The binder, an antibody Fv, covered a mostly helical patch on a histidine kinase from Geobacteraceae. One helix presented acidic side chains at its start, hydrophobic ones in the middle and basic ones farther along, with loops and strands beside it.

Target, possibly a single domain: MAESTIFLVEDNPDDAFLVSRIIGKVCSETIIVARDGEEATNLLQGMAADGSYRQIRLVLLDLKLPKINGIEVLQAIRNSDPLRDLPVAILTSSDNDTDQERCRVLGVLDYIFKPLTADRLQRVLSLTKDI

Starting binder: VH: EVQLLESGPELVRLGASVKVSCKASGYTGEYYFMYWVKQSHGKSLEWIGYIDLNNDDTSYNQKFKGKATLTVDKSSSTAFMHLNSLTSEDSAVYYCARLEVYYGEGKRYIYWGQGTSVTVSS VL: DIVMTQAAPSVPVTPGESVSISCRSSKSVGLYVGDDPLYWFLQRPGQSPQLLIYRASDRFSGVPDRFSGSGSGTAFTLRISKVEAEDVGVYYCMQNLRIPVTFGGGTKLDVK

Predicted structure:
Amino acid sequence: MAESTIFLVEDNPDDAFLVSRIIGKVCSETIIVARDGEEATNLLQGMAADGSYRQIRLVLLDLKLPKINGIEVLQAIRNSDPLRDLPVAILTSSDNDTDQERCRVLGVLDYIFKPLTADRLQRVLSLTKDI
Amino acid sequence: EVQLLESGPELVRLGASVKVSCKASGYTGEYYFMYWVKQSHGKSLEWIGYIDLNNDDTSYNQKFKGKATLTVDKSSSTAFMHLNSLTSEDSAVYYCARLEVYYGEGKRYIYWGQGTSVTVSS
Amino acid sequence: DIVMTQAAPSVPVTPGESVSISCRSSKSVGLYVGDDPLYWFLQRPGQSPQLLIYRASDRFSGVPDRFSGSGSGTAFTLRISKVEAEDVGVYYCMQNLRIPVTFGGGTKLDVK
């Protein structure tokens, strides 16, 4: 059976580990990690093609990514017909007002300044109402 | 390198409580968690829980909720595990095991204490 | 919970031979490609466990080259080439991805 998934886009493996600890504390979802924007885009395109994107409960997206940055990943999601309504929350060290406004316009559930907490993740997951 | 020194062996009565300590010394990473591990009968290793030494956050294996309480004294770099309402099934060696995350280096090491023998007598 | 299984409780070996110890998980323990938080420990008789391998394949500082870890996802192997008498003990795998953290049942290396 298909299991619900948290899709994490994070280029720092230590941050990915620390975030995965918090995810495991809050929920039992499977975790998929993409290490950069190119990998994220490729994986999401594959999941759109085979229908497995429906398993994604939440995308946690860092904006500071090599190759294709996080804003570009978010734009790609919103411009893709099967993916455009994926729930996305930003998890980043960027406090740039321009980035925050851009993400708001692109319909993110939350803009989370690192570090992630269990309480903040739980609140974001509650906003994914249709799980 | 981190070194862990646990408190000495404990002989305790049924129904009593015990508190095991684990003092850390040496160079540490940026993020660190103290795991506690039970080894019964010299065979199985069971994870009891952790305390995040940066923010005191705890998480417990469901099997040990209500049995174990994890705390830390940061001023002495000492973690504690309190076991209550002891039964013969609690007789075991208890290890502290410290996860050190060397941020940016991809090194996530685990260092072990020497173990504390707890014997519950009737 | 992720169940970690070491199918062989004991493996006899003659010094100088090579041996492989298997560990399987009931669910994937992969965090990244190449970053599975899968650990191997050795517990010598009367001693506490000691770290051999982290991230499935990375040797801890000072661990001899004859120890190597491999595998990903749900199947992992610790290989010990040219076993020495000091390698006697019980070898445990552990997944450090999901709470609760879980260990395999151990594999005793029975050196001649």
């Amino acid at each position: 059976m298909a299991e619900s998934t948290i899709f994490l886009v994070e280029d720092n493996p230590d941050d990915a580990f620390l975030v995965s600890r918090i995810i495991g504390k809050v929920c039992s979802e499977t975790i998929i990690v993409a290490r950069d924007g190119e990998e994220a885009t490729n994986l999401l395109q594959g999941m759109a093609a085979d229908g497995s994107y429906r398993q994604i409960r939440l995308v946690l997206l860092d904006l500071k990514l090599p190759k294709i940055n996080g804003i570009e990943v978010l734009q790609a999601i919103r411009n893709s017909d099967p993916l455009r309504d994926l729930p996305v929350a930003i998890l980043t060290s960027s406090d740039n007002d321009t980035d925050q406004e851009r993400c708001r316009v692109l319909g993110v559930l939350d803009y989370i300044f690192k570090p992630l907490t269990a309480d903040r993740l739980q609140r974001v997951l509650s906003l994914t109402k249709d799980i | 390198e981190v070194q862990l020194l646990e408190s000495g062996p404990e002989l305790v009565r049924l129904g009593a409580s015990v508190k095991v300590s684990c003092k850390a010394s040496g160079y540490t990473g940026e993020y660190y968690f103290m795991y506690w591990v039970k080894q019964s009968h010299g065979k199985s290793l069971e994870w009891i829980g952790y305390i995040d030494l940066n923010n005191d956050d705890t998480s417990y294996n469901q099997k040990f909720k209500g049995k174990a309480t994890l705390t830390v004294d940061k001023s002495s770099s000492t973690a504690f595990m309190h076991l209550n309402s002891l039964t013969s099934e609690d007789s075991a060696v208890y290890y502290c095991a410290r996860l050190e995350v060397y941020y940016g280096e991809g090194k996530r090491y685990i260092y072990w204490g020497q173990g504390t023998s707890v014997t519950v007598s009737s | 919970d992720i169940v970690m299984t070491q199918a062989a409780p004991s493996v006899p070996v003659t010094p100088g031979e090579s041996v492989s110890i298997s560990c399987r998980s009931s669910k994937s323990v992969g965090l990244y490609v190449g970053d599975d938080p899968l650990y191997w420990f050795l517990q010598r008789p009367g001693q506490s466990p000691q770290l051999l391998i982290y991230r499935a394949s990375d040797r801890f500082s000072g661990v001899p080259d004859r120890f190597s870890g491999s595998g990903s996802g749900t199947a992992f192997t610790l290989r010990i080439s040219k076993v020495e008498a000091e390698d006697v003990g019980v070898y445990y795998c552990m997944q450090n991805l999901r709470i609760p953290v879980t260990f395999g049942g151990g594999t005793k290396l029975d050196v001649k």

All structures and effects described here came from computation, not experiment. Binder residues carry H: (heavy chain) or L: (light chain) and are numbered sequentially along each chain; target residues have no prefix. Each trial was compared with the parent sequence, the best design up to that point.

## Trial 1

The predicted verdict on H:Phe33Ile + H:Tyr35Gln was greatly reduced binding. H:Phe33 had rested against Leu18, and H:Tyr35 had hydrogen-bonded to Arg21. The variant could not be placed reliably, and neither change could be blamed alone.

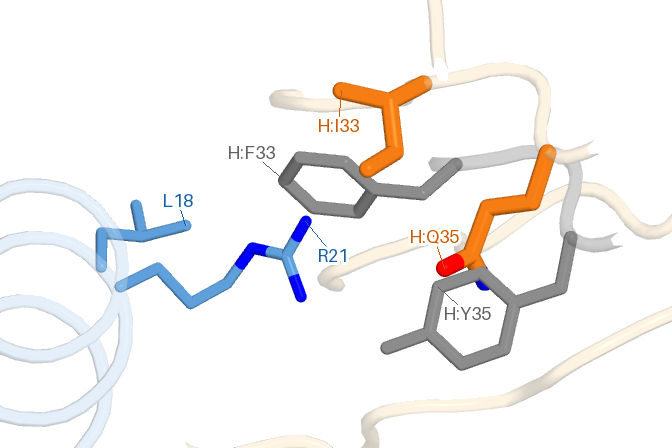
H:Phe33Ile + H:Tyr35Gln near Leu18 and Arg21, with old side chains gray, new ones orange and target residues blue. These views use one predicted model apiece and draw its polar contacts as dashes; some don't hold up in repeat predictions, and the text doesn't count them.

## Trial 2

When H:Tyr103Leu was introduced, predicted binding held about steady. The tyrosine had hydrogen-bonded to Asn12 and Asp15 and lain against Asp14, Asp15 and Leu18. Leucine, with no hydroxyl, only grazed the last three, but a new contact between H:Val101 and Phe17 may have compensated. The parent sequence was kept.

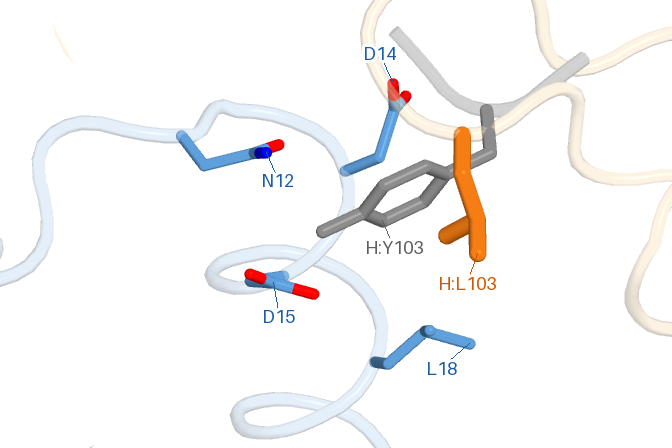
H:Tyr103Leu with Asn12, Asp14, Asp15 and Leu18.

## Trial 3

With H:Phe33Leu, predicted binding went down. No dependable model of the complex emerged. Leucine is also hydrophobic, so the flat ring of phenylalanine probably suited Leu18 better than a branched side chain did.

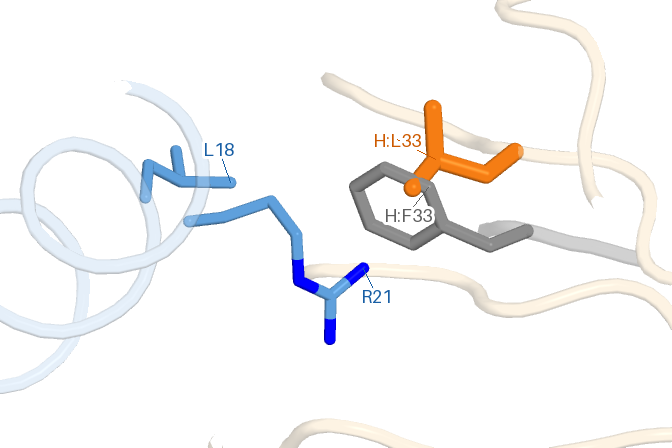
H:Phe33Leu beside Leu18 and Arg21.

## Trial 4

H:Tyr102His + L:Asn96Trp was predicted to weaken binding greatly. H:Tyr102 had only brushed Asp14, whereas L:Asn96 had touched Phe17 and hydrogen-bonded to Arg21 through both backbone and side chain. Bulky tryptophan may have crowded that site, but the variant's placement was uncertain and the changes were not tested separately.

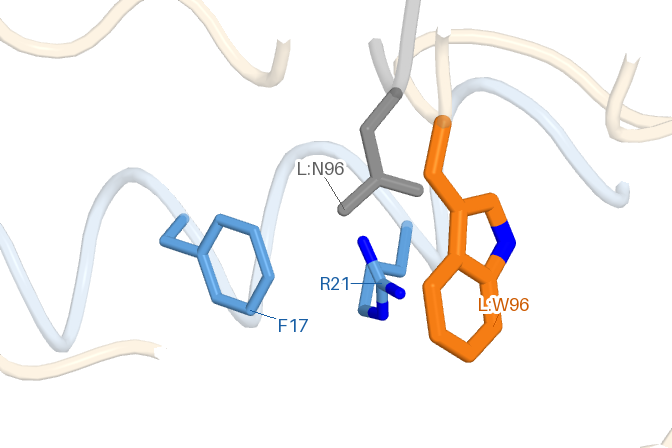
L:Asn96Trp near Phe17 and Arg21.

## Trial 5

With H:Tyr35Arg + L:Tyr32Arg, the binder was expected to bind far less tightly. L:Tyr32 had hydrogen-bonded to the Glu10 backbone and covered Pro13, Ala16, Val33 and Arg35. The heavy-chain change put a positive charge where tyrosine had bonded to Arg21. Repulsion there was plausible, though no reliable structure was available to show it.

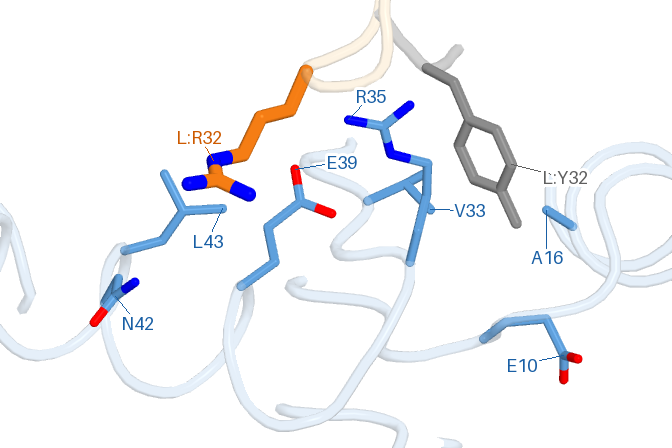
L:Tyr32Arg, laid onto the earlier design's pose, near Glu10, Ala16, Val33 and Arg35.

## Trial 6

After H:Asp57Tyr, computed binding fell sharply. The aspartate had formed a salt bridge with Lys25, which a large, neutral ring could not reproduce. Either lost charge or added bulk may explain why the complex could no longer be modelled with confidence.

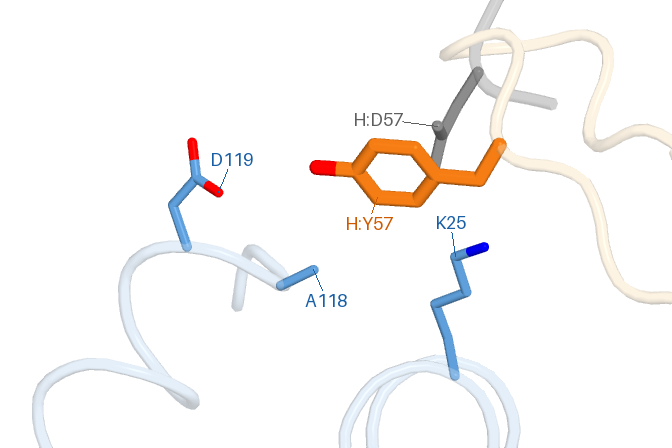
H:Asp57Tyr with Lys25, Ala118 and Asp119.

## Trial 7

The predicted verdict on H:Tyr32Lys was improved binding. Neither residue at this CDR-H1 position touched the target consistently, and elsewhere L:Asn96 lost its contact with Phe17, so the contacts did not explain the gain. The variant became the parent sequence.

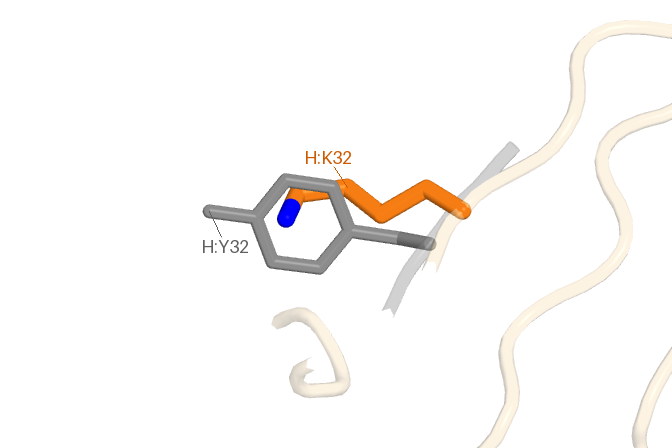
H:Tyr32Lys, with no target residue close enough to be drawn.

## Trial 8

Introducing L:Asn96Gln gave much looser predicted binding. Glutamine retained the amide group of the asparagine that had bonded to Arg21, yet the variant found no convincing position on the target. One extra methylene was apparently too much, suggesting a site that needed a short side chain.

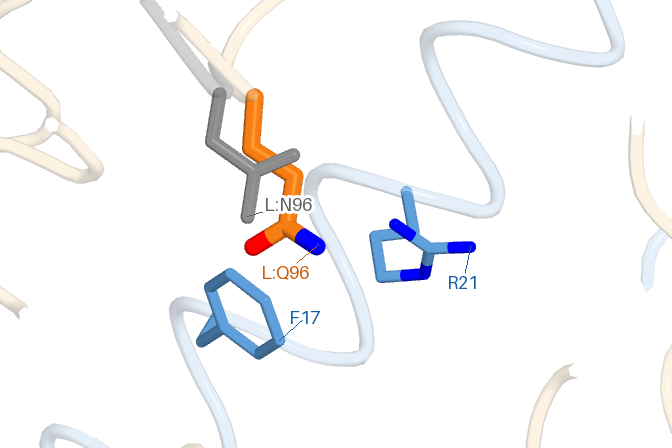
L:Asn96Gln beside Phe17 and Arg21.

## Trial 9

With H:Tyr50Phe + H:Thr58Ser, predicted binding went down. H:Ser58 preserved the backbone hydrogen bond to Lys25, but H:Phe50 hardly reached Arg21, against which the tyrosine had packed. That loosening was a possible cause, although the loss of threonine's methyl group could also have mattered.

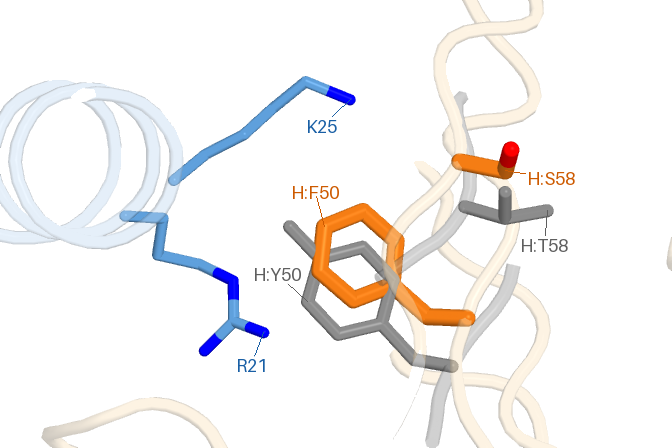
H:Tyr50Phe + H:Thr58Ser with Arg21 and Lys25.

## Trial 10

L:Leu31Glu was predicted to weaken binding. The leucine had sat against Ala16 and Phe17, a nonpolar surface ill suited to a carboxylate, and the glutamate lay against Ile32 instead. The binder seemed to shift: L:Pro37 met Phe17 and L:Arg98 reached Ser28 and the Cys27 backbone, while H:Tyr50 left Arg21 and both H:Asp57 and H:Thr58 left Lys25.

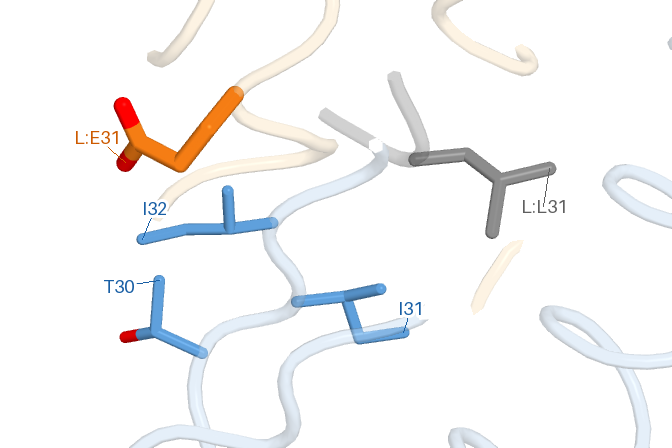
L:Leu31Glu near Thr30, Ile31 and Ile32, with the old binder laid onto the new pose.

## Trial 11

With H:Arg108Tyr, the binder was expected to bind less tightly. Like arginine, tyrosine touched Phe17 and bonded to the Pro13 backbone, but it offered Asp14 hydrogen bonds and packing in place of a salt bridge. The missing charge probably mattered. Neighboring contacts also rearranged, with H:Phe33 leaving Leu18 and H:Tyr50 leaving Arg21.

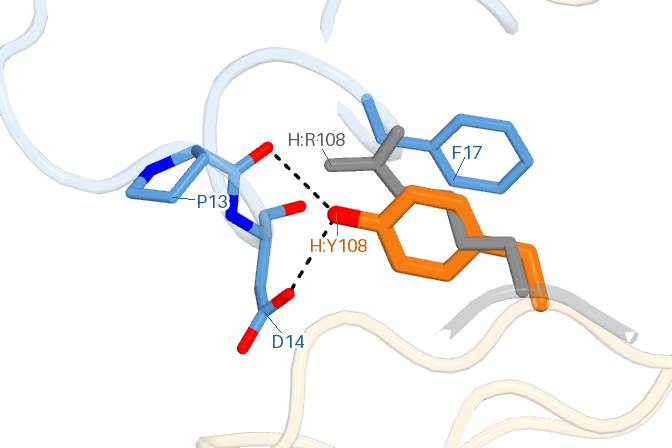
H:Arg108Tyr with Pro13, Asp14 and Phe17.

## Trial 12

After L:Ile99Val, computed binding stayed about the same. Isoleucine had leaned on Arg21, while the shorter valine only skimmed Arg21, Gly24 and Lys25. L:Asn96 regained its contact with Phe17, perhaps offsetting a small loss. The change was not adopted.

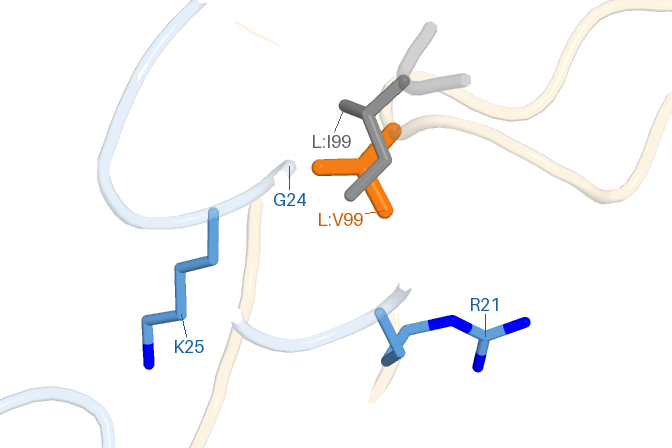
L:Ile99Val near Arg21, Gly24 and Lys25.

## Trial 13

The predicted verdict on L:Asn96Asp was improved binding. The hydrogen bonds to Arg21 gave way to a salt bridge, and L:Arg98 gained a hydrogen bond to the Cys27 backbone. Unlike glutamine or tryptophan, aspartate kept the size of asparagine, which probably let its negative charge meet the arginine without crowding. This change joined H:Tyr32Lys in the parent sequence.

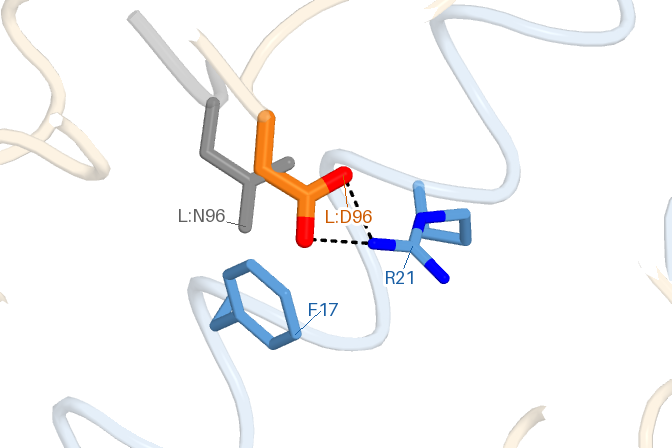
L:Asn96Asp beside Phe17 and Arg21.

## Trial 14

When L:Tyr32Gln was introduced, predicted binding held roughly steady. Glutamine stayed against Val33 and Arg35 but gave up Pro13 and Ala16. Elsewhere, L:Leu31 reached Ser20, and L:Pro37 met Phe17 as H:Val101 left it. An aromatic ring seemed dispensable here, but the parent sequence was retained.

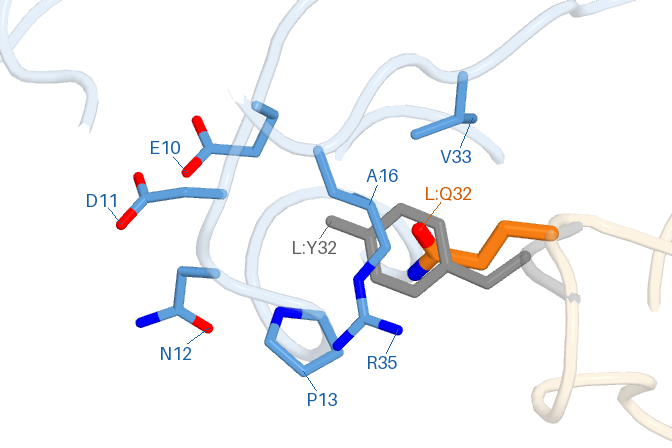
L:Tyr32Gln with Pro13, Ala16, Val33 and Arg35.

## Trial 15

With H:Tyr31Leu, predicted binding went down. Both residues packed against Leu18, but the variant lost the contact of H:Val101 with Phe17 and the backbone hydrogen bond from H:Glu105 to Asp14. The tyrosine may therefore have helped to position CDR-H3.

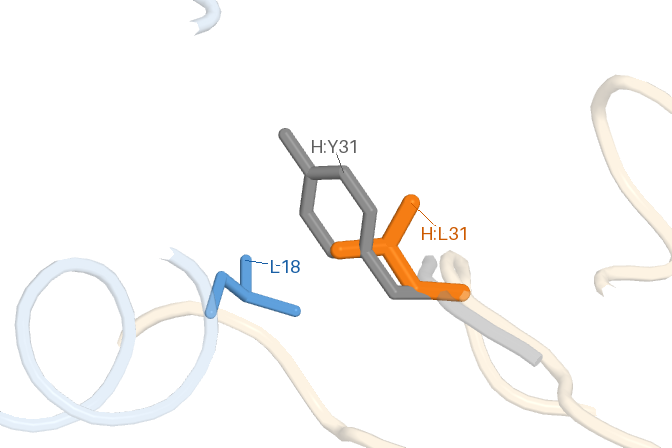
H:Tyr31Leu beside Leu18.

## Trial 16

H:Gly106Thr + L:Tyr32Arg was predicted to strengthen binding. Where glycine had only grazed Asp14, H:Thr106 bonded to it through the backbone and packed against Pro13. L:Arg32 kept Pro13, Val33 and Arg35, gave up Ala16 and hydrogen-bonded to the Asp11 backbone, despite lying near the like charge of Arg35. L:Val33 also reached Arg35, while L:Arg98 lost its bond to Cys27.

Both changes were carried forward, and neither could be credited alone. The result did suggest that H:Tyr35Arg had been the main liability in trial 5, although the parent sequence had changed since then.

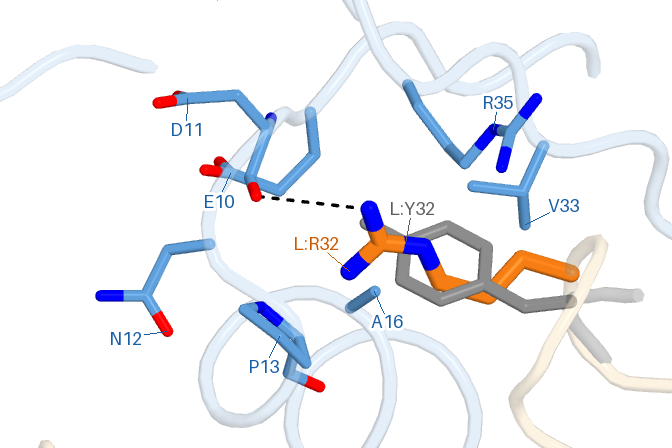
L:Tyr32Arg with Asp11, Pro13, Val33 and Arg35.

## The resulting design

The best design combined H:Tyr32Lys + H:Gly106Thr + L:Tyr32Arg + L:Asn96Asp. It was predicted to bind far better than the starting binder, with moderate confidence in the modelled interface.

Final binder: VH: EVQLLESGPELVRLGASVKVSCKASGYTGEYKFMYWVKQSHGKSLEWIGYIDLNNDDTSYNQKFKGKATLTVDKSSSTAFMHLNSLTSEDSAVYYCARLEVYYGETKRYIYWGQGTSVTVSS VL: DIVMTQAAPSVPVTPGESVSISCRSSKSVGLRVGDDPLYWFLQRPGQSPQLLIYRASDRFSGVPDRFSGSGSGTAFTLRISKVEAEDVGVYYCMQDLRIPVTFGGGTKLDVK

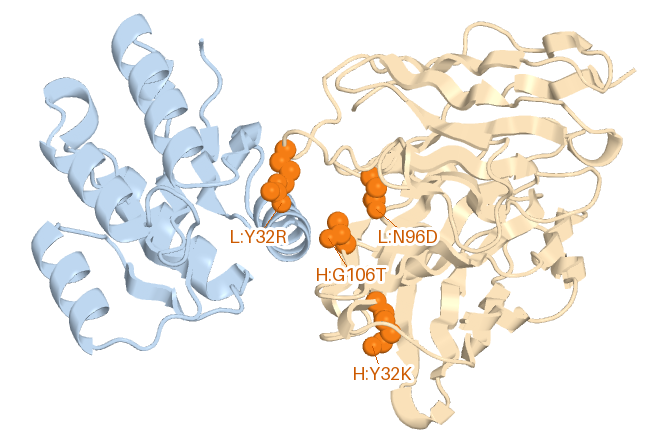
The whole final complex, with the target pale blue, the binder pale orange and side chains that differ from the start as orange spheres.

## What the target wanted

The predictions favored matching each part of the helix with complementary chemistry. At the acidic end, Asp14 was best served by the positive charge of H:Arg108 and by backbone hydrogen bonds from H:Gly104 through H:Thr106. The hydrophobic middle called for nonpolar L:Leu31 against Ala16 and Phe17, with H:Leu99 and H:Val101 alongside, and for aromatic H:Tyr31 and H:Phe33 against Leu18. At the basic end, Arg21 suited the short, acidic L:Asp96, flanked by H:Tyr35 and H:Tyr50. Lys25 suited H:Asp57, although that salt bridge had become a packing contact in the final model.

There was more latitude at H:103, L:32 and L:99, and lysine was favored at H:32 without any steady contact. The predictions argued against a longer side chain at L:96, an acid at L:31, tyrosine in place of the charges at H:57 and H:108, and leucine in place of the rings on Leu18. Replacing H:Tyr35 or H:Tyr50 also looked risky, though each was changed only as part of a pair.